Mutating an antibody Fv against the MI domain of an Arabidopsis translation regulator

The target was the MI domain of MA3 domain-containing translation regulatory factor 3 from Arabidopsis thaliana. The site was a largely helical surface that mixed charged and nonpolar side chains and included the domain's N-terminus.

Target sequence: RFKEDIVTIIHEYFNSDDIPELIRSLEDLGAPEYNPIFLKKLITLALDRKNHEKEMASVLLSSLHIEMFTTEDVADGFVMLLESAEDTALDILDASNELALFLARAVIDDVLAPFNLEEISS

Starting Fv: VH: QVQLVQSGAEVKKPGASVKVSCKAFGYTLTRYVLHWVRQAPGQGLEWVGWIYPERDKTKYAQKFQGRVTMTRDTSISTAYMELSRLRSDDTAVYYCARFVVTNDYGRFDVWGQGTMVTVSS VL: DIQMTQSPSSVSASVGDRVTIACRASQDISDDLNWYQQRPGKAPQLLIYAADTLESGVPSRFSGSGSGTDFTLTINSLQPEDFATYYCQQSGSLPRTFGGGTKLEIK

Folding the sequences together gives this model.
């Protein structure tokens, strides 16, 4: 459903680097309530990719914040991601470090505000 | 404490328009997508569309395209649904409902009390 | 569109009875299935989400089960306040679609 379609959209994005097409695909799904879940899946899948795809993920988040996502969508997505990382840690010793880098990048890109970090880290 | 409070019942003639309001209490209106769902007398529930108030984005069921407009006024925490060119089969109770997604699961957790719209000649 | 079919359309039962209501989706929706109760003249109220998770404040006599396309709402030991119409609803895709409802009446 939405959750399966989101994964497909993300894989296609990592292969094509086509942000406008990704945005059209998300608009077609028409379920902005799932924006936080999109962020969670995007970063989770990027953790298994090389640095290029990790950079693509951060660039995409900035574009989505401009076009579709609210700051609250992004913050909620990171909260969901961090909660699930404890459950799906999977020999990812560096997972918390990489997630912290994604969080820091989101603040640098003005996708999150500094006070959102306090909410997320609690 | 979270509540959605809707405007009162309306009686309209065919061809007119109706604008139903839905005021949010106990939460920030812009934080959640708000849906509209209607129920004709003695019938089931039919999805009309949604508004994402923070982005002022909307999506409507194809059946209502061109006749429904969803708007909001965030300064008074209120969303609106306007349905134009009313027909007798638009007679229904119209609900606003908040859709939430937590733990990967979405549902309508809070509903307005409903607004009866009667269309009669 | 994903069509949701409920059965039966109505059921008569007595206080203390156990009632089972079925809901079938036209496509696999995993566990993205919600149940709502609607008392006469009132708005629907969420009972169960994620097929089997009770909403806060909902009595434990309500339970849900199922996955994929076939789902069940069970009410154990019916109480007078349980006589209402029950709707299933899928949240796996748009449009959000509801079952046709099951009216639970006093025998």
């Amino acid at each position: 459903r939405f959750k399966e379609d989101i994964v497909t959209i993300i894989h296609e994005y990592f292969n094509s680097d086509d942000i406008p097409e990704l945005i059209r695909s998300l608009e077609d799904l028409g379920a902005p309530e799932y924006n936080p879940i999109f962020l969670k899946k995007l970063i989770t899948l990027a953790l298994d990719r090389k640095n290029h795809e990790k950079e693509m993920a951060s660039v995409l988040l900035s574009s989505l914040h401009i076009e579709m996502f609210t700051t609250e969508d992004v913050a909620d997505g990171f909260v969901m991601l961090l909660e699930s990382a404890e459950d799906t840690a999977l020999d990812i010793l560096d997972a918390s470090n990489e997630l912290a880098l994604f969080l820091a990048r989101a603040v640098i890109d003005d996708v999150l505000a500094p006070f959102n970090l306090e909410e997320i880290s609690s | 404490q979270v509540q959605l409070v809707q405007s009162g019942a309306e009686v309209k003639k065919p061809g007119a328009s109706v604008k139903v309001s839905c005021k949010a209490f106990g939460y920030t209106l812009t934080r959640y997508v708000l849906h509209w769902v209607r129920q004709a007398p003695g019938q089931g529930l039919e999805w009309v569309g949604w508004i994402y108030p923070e982005r002022d984005k909307t999506k409507y069921a194809q059946k209502f395209q061109g006749r429904v407009t969803m708007t909001r006024d965030t300064s008074i925490s209120t969303a609106y649904m306007e349905l134009s060119r009313l027909r007798s089969d638009d007679t229904a109770v119209y609900y606003c409902a908040r859709f939430v997604v937590t733990n990967d699961y979405g549902r309508f957790d809070v509903w307005g009390q409903g607004t009866m719209v009667t269309v009669s000649s | 569109d994903i069509q949701m079919t409920q059965s039966p359309s109505s059921v008569s039962a007595s206080v203390g009875d156990r009632v089972t209501i079925a809901c079938r989706a036209s496509q696999d929706i995993s566990d993205d299935l919600n149940w709502y109760q609607q008392r006469p003249g009132k708005a629907p109220q969420l009972l169960i989400y994620a097929a089997d998770t009770l909403e806060s404040g909902v009595p434990s006599r309500f339970s849900g089960s199922g996955s994929g396309t076939d789902f069940t709402l069970t009410i154990n030991s019916l109480q007078p306040e349980d006589f209402a119409t029950y709707y299933c609803q899928q949240s796996g895709s748009l449009p959000r679609t509801f079952g046709g409802g099951t009216k639970l009446e006093i025998k």

Every structure and every judgment about binding here came from computation, not experiment. Binder residues are marked HC (heavy chain) or LC (light chain), and unmarked residues belong to the target. Numbering runs sequentially along each chain and follows no antibody scheme. Each design was made from, and compared with, the template, meaning the best design up to that point.

The first design changed HC valine 101 to isoleucine in CDR-H3, where the valine rested against Glu33, Tyr34 and Ile37. It was a poorer predicted binder. Isoleucine touched the same three residues, while elsewhere HC Glu54 sat near the like-charged Glu72 and LC contacts with Arg1 and Phe2 were lost. The extra bulk may have nudged the Fv unfavorably.

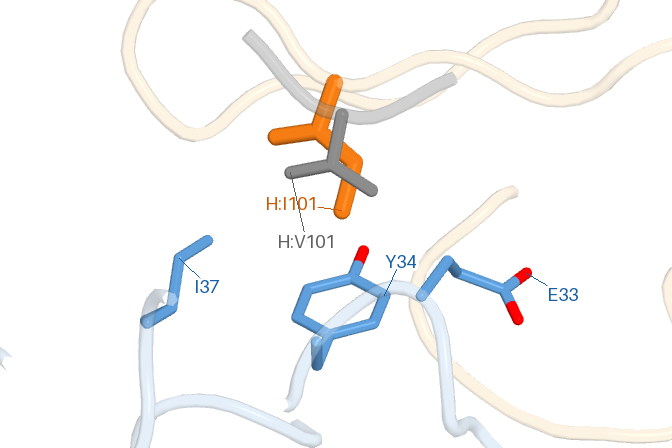
HC valine 101 to isoleucine beside Glu33, Tyr34 and Ile37, with the old side chain gray, the new one orange and target residues blue. In every panel, a dashed line is a polar contact in that particular model; the discussion ignores those that don't recur across predictions.

Next came LC glycine 92 to alanine in CDR-L3, where the glycine shared a backbone hydrogen bond with Phe2. Predicted binding was about the same, so the template stayed. Alanine kept that bond and added packing and a backbone bond with Arg1, but HC packing against Pro32, Thr70 and Ile37 thinned, possibly cancelling the gain.

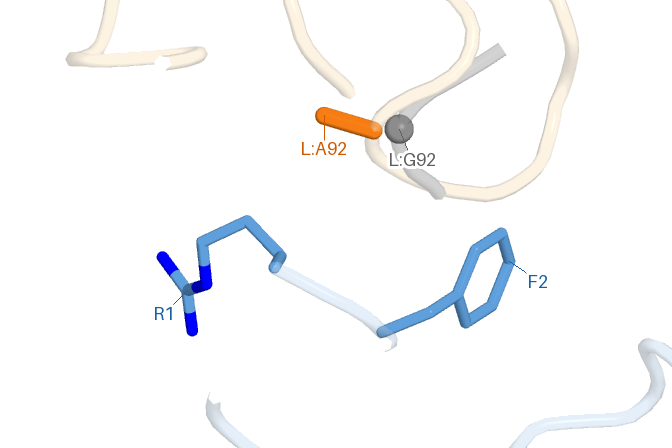
LC glycine 92 to alanine, with target Arg1 and Phe2.

In CDR-H2, HC tyrosine 52 to histidine replaced a ring that lay against Pro32 and Thr70 and hydrogen-bonded to Thr70 and Asp73. This was a far poorer predicted binder, and the Fv could not be placed reliably. Histidine is shorter and more polar, so it probably could not reproduce tyrosine's combination of packing and hydroxyl reach.

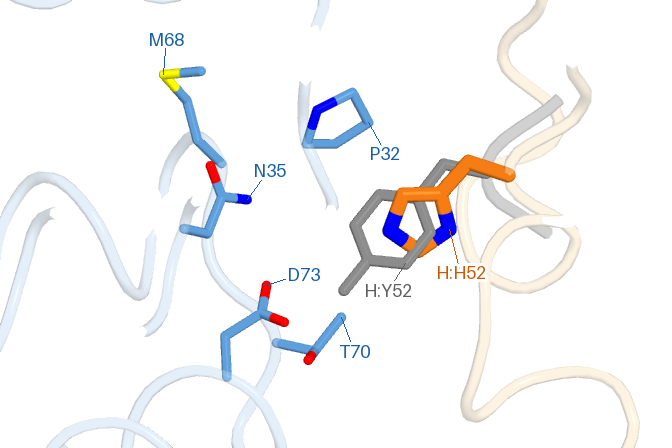
HC tyrosine 52 to histidine, with target Pro32, Thr70 and Asp73.

One design combined HC arginine 31 to tyrosine, LC serine 91 to phenylalanine and LC arginine 96 to valine. The CDR-H1 arginine had touched Glu72 and paired with Asp76. In CDR-L3, the serine's backbone had bonded to Tyr34, and the arginine had touched Phe2 and paired with Glu33. The result was a poorer predicted binder. Phenylalanine nestled among Phe2, Ala31, Glu33 and Tyr34, but tyrosine kept only Glu72 and valine made no lasting contact. Losing both salt bridges plausibly outweighed the new packing.

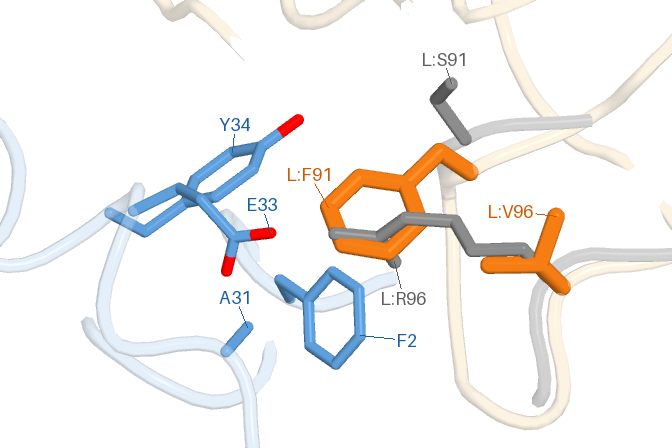
LC serine 91 to phenylalanine and LC arginine 96 to valine, with target Phe2, Ala31, Glu33 and Tyr34.

HC lysine 59 to asparagine altered a CDR-H2 residue that hydrogen-bonded to the backbone of Asp28. The design was a comparable predicted binder and was not kept. The shorter asparagine only grazed Gly30, which suggested that the lysine's bond contributed little.

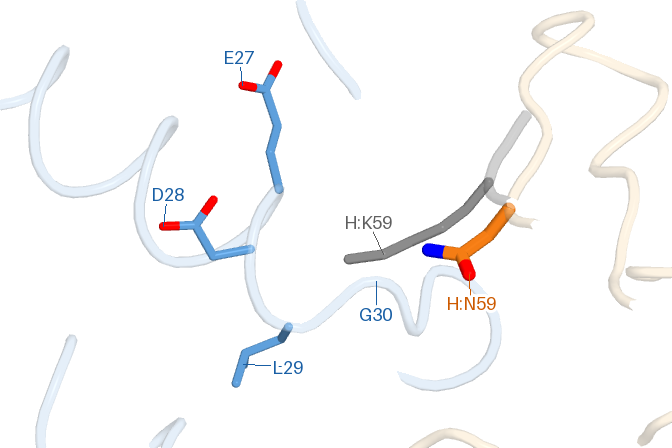
HC lysine 59 to asparagine, with target Glu27 through Gly30.

HC arginine 55 to tyrosine was paired with LC aspartate 28 to lysine. The CDR-H2 arginine had bonded to the backbones of His65, Ile66 and Phe69 and leaned on Met68 and Thr70, while the CDR-L1 aspartate had no regular partner. Predicted binding hardly moved, and neither mutation was retained. Tyrosine lay along Glu67 through Thr70 and bonded to the backbones of Phe69 and Thr70, while the lysine stayed unengaged. One set of contacts seemed to stand in for another.

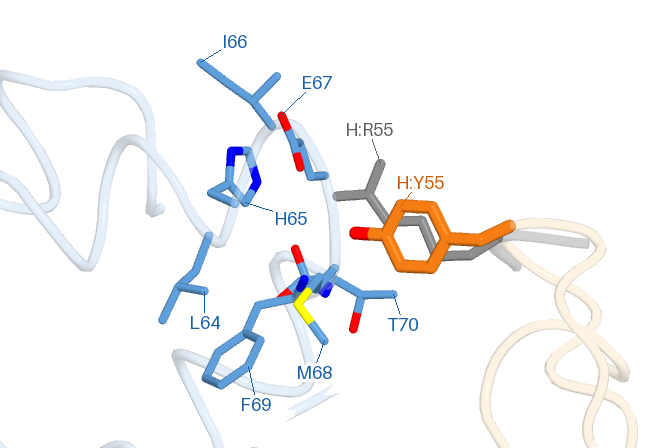
HC arginine 55 to tyrosine, with target Leu64 through Thr70.

HC arginine 55 to lysine changed the same backbone-bonding residue while keeping its charge. It gave a similar predicted binder, leaving the template in place. Lysine touched Phe69 and Thr70 and retained only the bond to Phe69, so the bonds to His65 and Ile66 appeared dispensable.

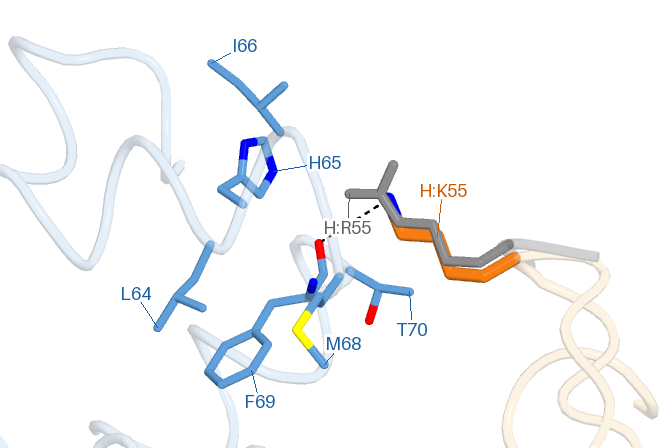
HC arginine 55 to lysine, with target His65, Ile66, Phe69 and Thr70.

Another design joined HC valine 101 to isoleucine, LC glycine 92 to alanine and LC arginine 96 to tyrosine. The valine had touched Glu33, Tyr34 and Ile37, the glycine Phe2, and the arginine Phe2 and Glu33. Predicted binding was level with the template, which stayed. Isoleucine kept valine's partners, alanine added Arg1, and tyrosine held Phe2 while exchanging the Glu33 salt bridge for a hydrogen bond. New salt bridges, from HC Arg31 to Glu119 and LC Asp28 to Arg1, may have helped compensate.

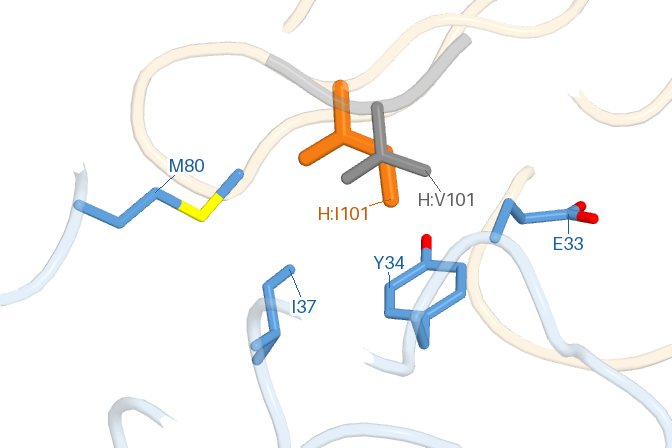
HC valine 101 to isoleucine, with target Glu33, Tyr34, Ile37 and Met80.

HC tyrosine 52 to histidine returned alongside LC serine 93 to methionine and LC arginine 96 to tryptophan. The tyrosine had engaged Pro32, Thr70 and Asp73, the serine had brushed Arg1 and Phe2, and the arginine had held Phe2 and Glu33. Together they made a poorer predicted binder. Histidine touched only Pro32, methionine had no stable partner, and tryptophan met Tyr34. Lost polar contacts were a likely cause. HC Arg55 picked up Asp73, perhaps explaining why the drop was smaller than with histidine alone.

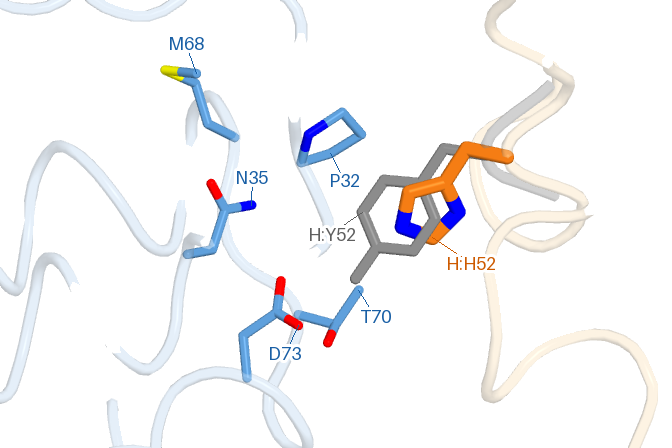
HC tyrosine 52 to histidine, with target Pro32, Asn35, Met68, Thr70 and Asp73.

The next design carried HC valine 101 to arginine, LC isoleucine 29 to tryptophan and LC glycine 92 to glutamine. The valine had sat on Glu33, Tyr34 and Ile37 and the glycine had bonded to Phe2, while the isoleucine had no consistent contact. It was a roughly equal predicted binder and was set aside. The Fv shifted, with arginine bonding to the backbones of Asp28 and Leu29, tryptophan reaching Phe2 and glutamine skimming Arg1 and Asp28. HC Arg31 lost Glu72 and Asp76, so the new pose apparently gave up as much as it gained.

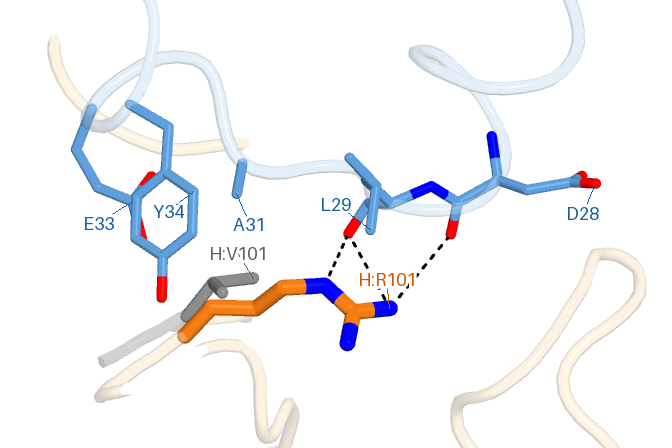
HC valine 101 to arginine, with the old binder laid onto the new pose beside target Asp28, Leu29, Ala31, Glu33 and Tyr34.

HC valine 33 to histidine, HC tryptophan 50 to tyrosine and LC arginine 96 to tryptophan were then made together. The CDR-H1 valine had touched Pro32 and Glu33, the CDR-H2 tryptophan Gly30 and Pro32, and the arginine Phe2 and Glu33. A far poorer predicted binder resulted, with no trustworthy pose. All three mutations bordered the Gly30 to Glu33 stretch and may have spoiled the fit there, though none could be blamed individually.

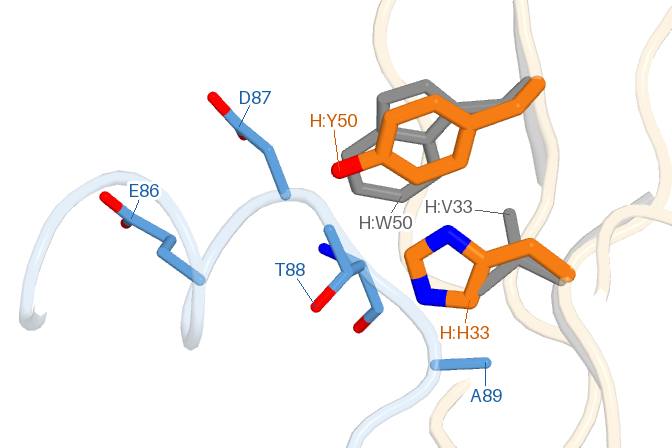
HC valine 33 to histidine and HC tryptophan 50 to tyrosine, with the old binder laid onto the new pose beside target Glu86 through Ala89.

HC tryptophan 50 to leucine was a single mutation of the residue that covered Gly30 and Pro32 and bonded to the Gly30 backbone. It was a much poorer predicted binder, and its placement was too uncertain to read contacts from. Leucine has neither the indole's broad face nor its NH donor, and either could have mattered.

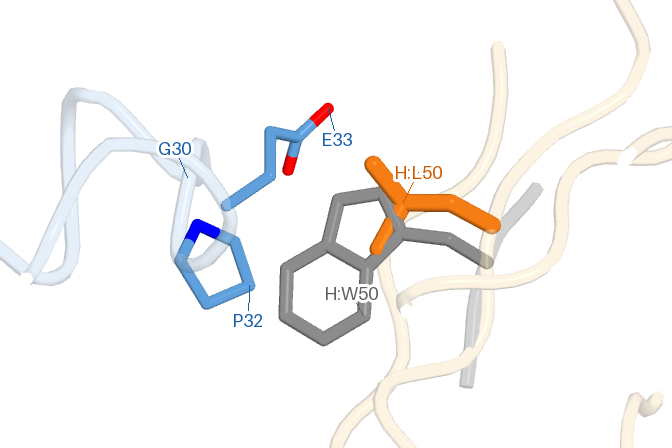
HC tryptophan 50 to leucine, with target Gly30, Pro32 and Glu33.

HC arginine 55 to methionine came with LC glycine 92 to tyrosine, at positions that had bonded to the backbone around His65 to Phe69 and at Phe2, respectively. Predicted binding was essentially unchanged, and so was the template. Methionine kept the packing with Met68 and Thr70. Tyrosine touched Arg1 and bonded to Glu4 but lost the Phe2 bond, so opposing effects could have been hidden in the pair.

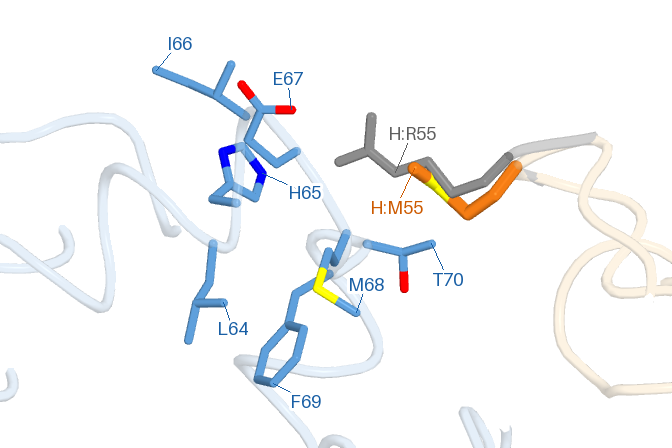
HC arginine 55 to methionine, with target Leu64 through Thr70.

A further design combined HC arginine 55 to tyrosine with two CDR-H3 mutations, HC phenylalanine 99 to glycine and HC aspartate 104 to tyrosine. The arginine had lain along His65 to Thr70 and the phenylalanine against Glu33. The aspartate had contacted Lys3 and Ile37 and formed a salt bridge with Lys40. This was a poorer predicted binder. HC Tyr55 covered Glu67 through Phe69, glycine scarcely reached Glu33, and HC Tyr104 met Lys3, Tyr34 and Ile37 but not Lys40. Since HC Tyr55 had been tolerated earlier, the CDR-H3 mutations were the likelier cause.

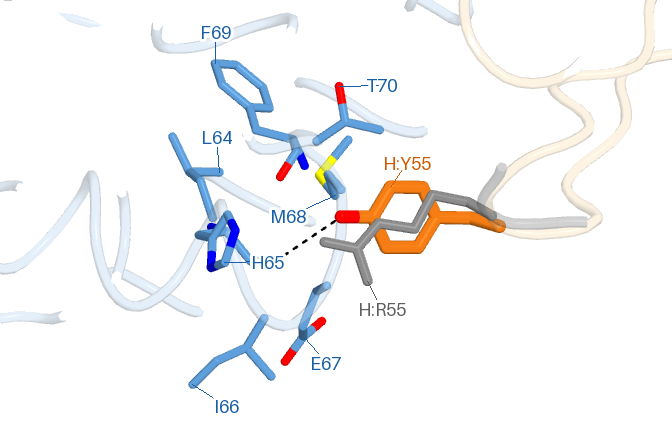
HC arginine 55 to tyrosine, with target Leu64 through Thr70.

HC phenylalanine 99 to asparagine exchanged the ring lying against Glu33 for a small amide. The design proved a far poorer predicted binder, without a dependable pose. Loss of the ring's packing was a reasonable explanation, although the contacts did not show why the glycine-containing design had suffered less.

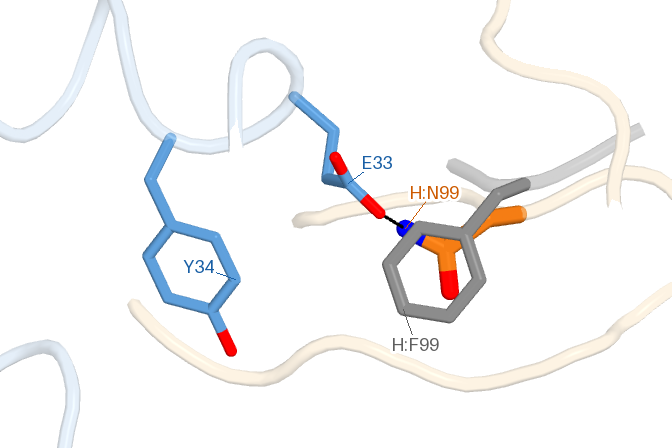
HC phenylalanine 99 to asparagine, with target Glu33 and Tyr34.

HC arginine 55 to leucine replaced the side chain that bonded to the backbones of His65, Ile66 and Phe69 and touched Met68 and Thr70. It was a better predicted binder and became the template. Leucine made none of those bonds and simply rested on Met68 and Thr70. A compact nonpolar group may have suited that patch without the cost of desolvating and ordering a long charged chain. Methionine had touched the same residues with no gain, but it is more flexible and had come with a second mutation.

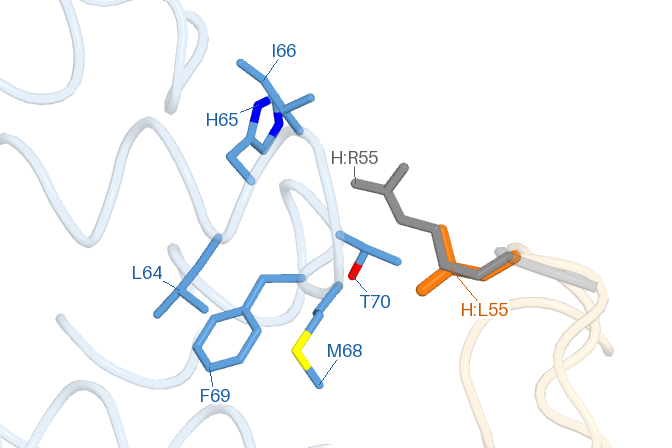
HC arginine 55 to leucine, with target His65, Ile66, Met68, Phe69 and Thr70.

Onto that template went HC valine 101 to isoleucine, LC serine 91 to asparagine and LC glycine 92 to alanine. Here the valine had touched Glu33 and Tyr34, while the serine and glycine backbones had bonded to Tyr34 and Phe2, respectively. The design was a slightly better predicted binder, and all three mutations were carried forward. Isoleucine also reached Ile37, asparagine bonded to Tyr34, and alanine added Arg1 while keeping the Phe2 bond. The gain probably depended on context, since isoleucine alone had hurt and alanine alone had been neutral.

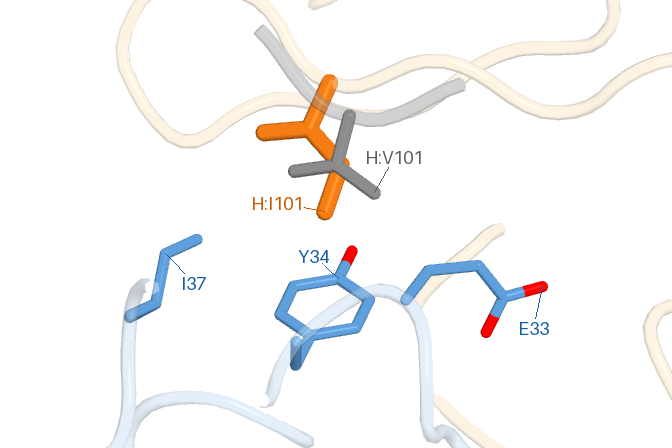
HC valine 101 to isoleucine, with target Glu33, Tyr34 and Ile37.

HC leucine 29 to phenylalanine in CDR-H1 and HC arginine 107 to glycine in CDR-H3 changed two residues with no persistent target contact. This gave a slightly better predicted binder, which became the template. Neither new residue engaged the target, and LC Asn91 lost its bond to Tyr34, so the contacts did not explain the gain. An effect on loop shape was possible.

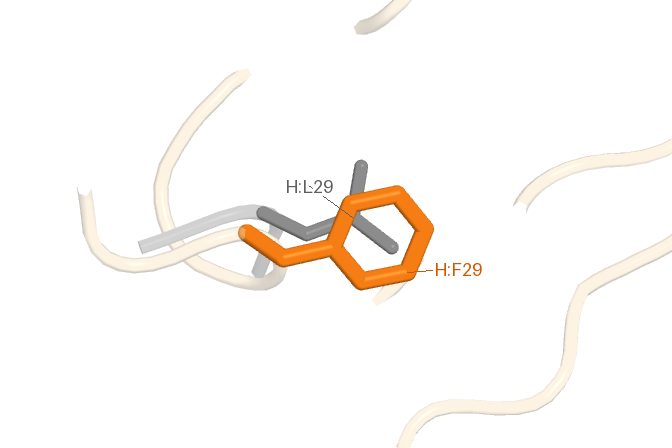
HC leucine 29 to phenylalanine, with no target residue close enough to be drawn.

That design was the best overall, a far better predicted binder than the starting Fv, with a confidently modelled interface. It carried HC Phe29, HC Leu55, HC Ile101, HC Gly107, LC Asn91 and LC Ala92.

Final Fv: VH: QVQLVQSGAEVKKPGASVKVSCKAFGYTFTRYVLHWVRQAPGQGLEWVGWIYPELDKTKYAQKFQGRVTMTRDTSISTAYMELSRLRSDDTAVYYCARFVITNDYGGFDVWGQGTMVTVSS VL: DIQMTQSPSSVSASVGDRVTIACRASQDISDDLNWYQQRPGKAPQLLIYAADTLESGVPSRFSGSGSGTDFTLTINSLQPEDFATYYCQQNASLPRTFGGGTKLEIK

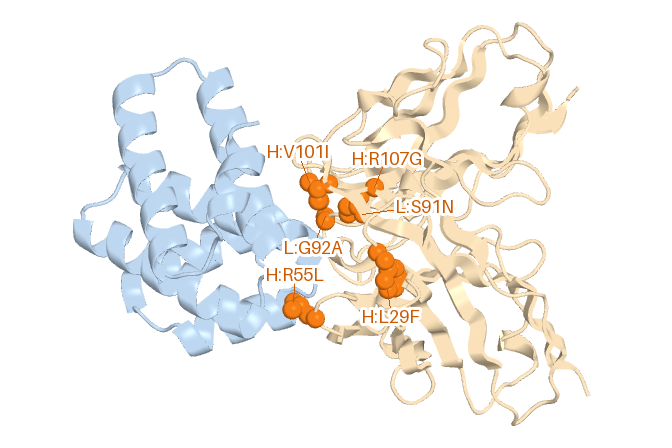
The whole final complex, with the target pale blue, the binder pale orange and side chains that differ from the start as orange spheres.

Overall, the predictions favored an aromatic core around Gly30, Pro32 and Glu33. That meant tryptophan at HC 50, phenylalanine at HC 99 and tyrosine at HC 52, which also reached Thr70 and Asp73. Glu33 kept polar partners in HC His35 and LC Arg96. A hydrogen-bonding tyrosine at LC 96 was tolerated in one combination, whereas designs with valine or tryptophan there fell behind. The best design also retained salt bridges from HC Arg31 to Asp76, HC Asp104 to Lys40 and LC Asp32 to Lys3.

Against Met68 and Thr70, the predictions preferred leucine at HC 55, the only gain traced to a single mutation. Isoleucine at HC 101, asparagine at LC 91 and alanine at LC 92 helped slightly as a group, as did the pair of mutations at HC 29 and HC 107. What the predictions most clearly disfavored was replacing the core aromatics with smaller or more polar side chains, followed by combinations that gave up salt bridges for bulkier packing.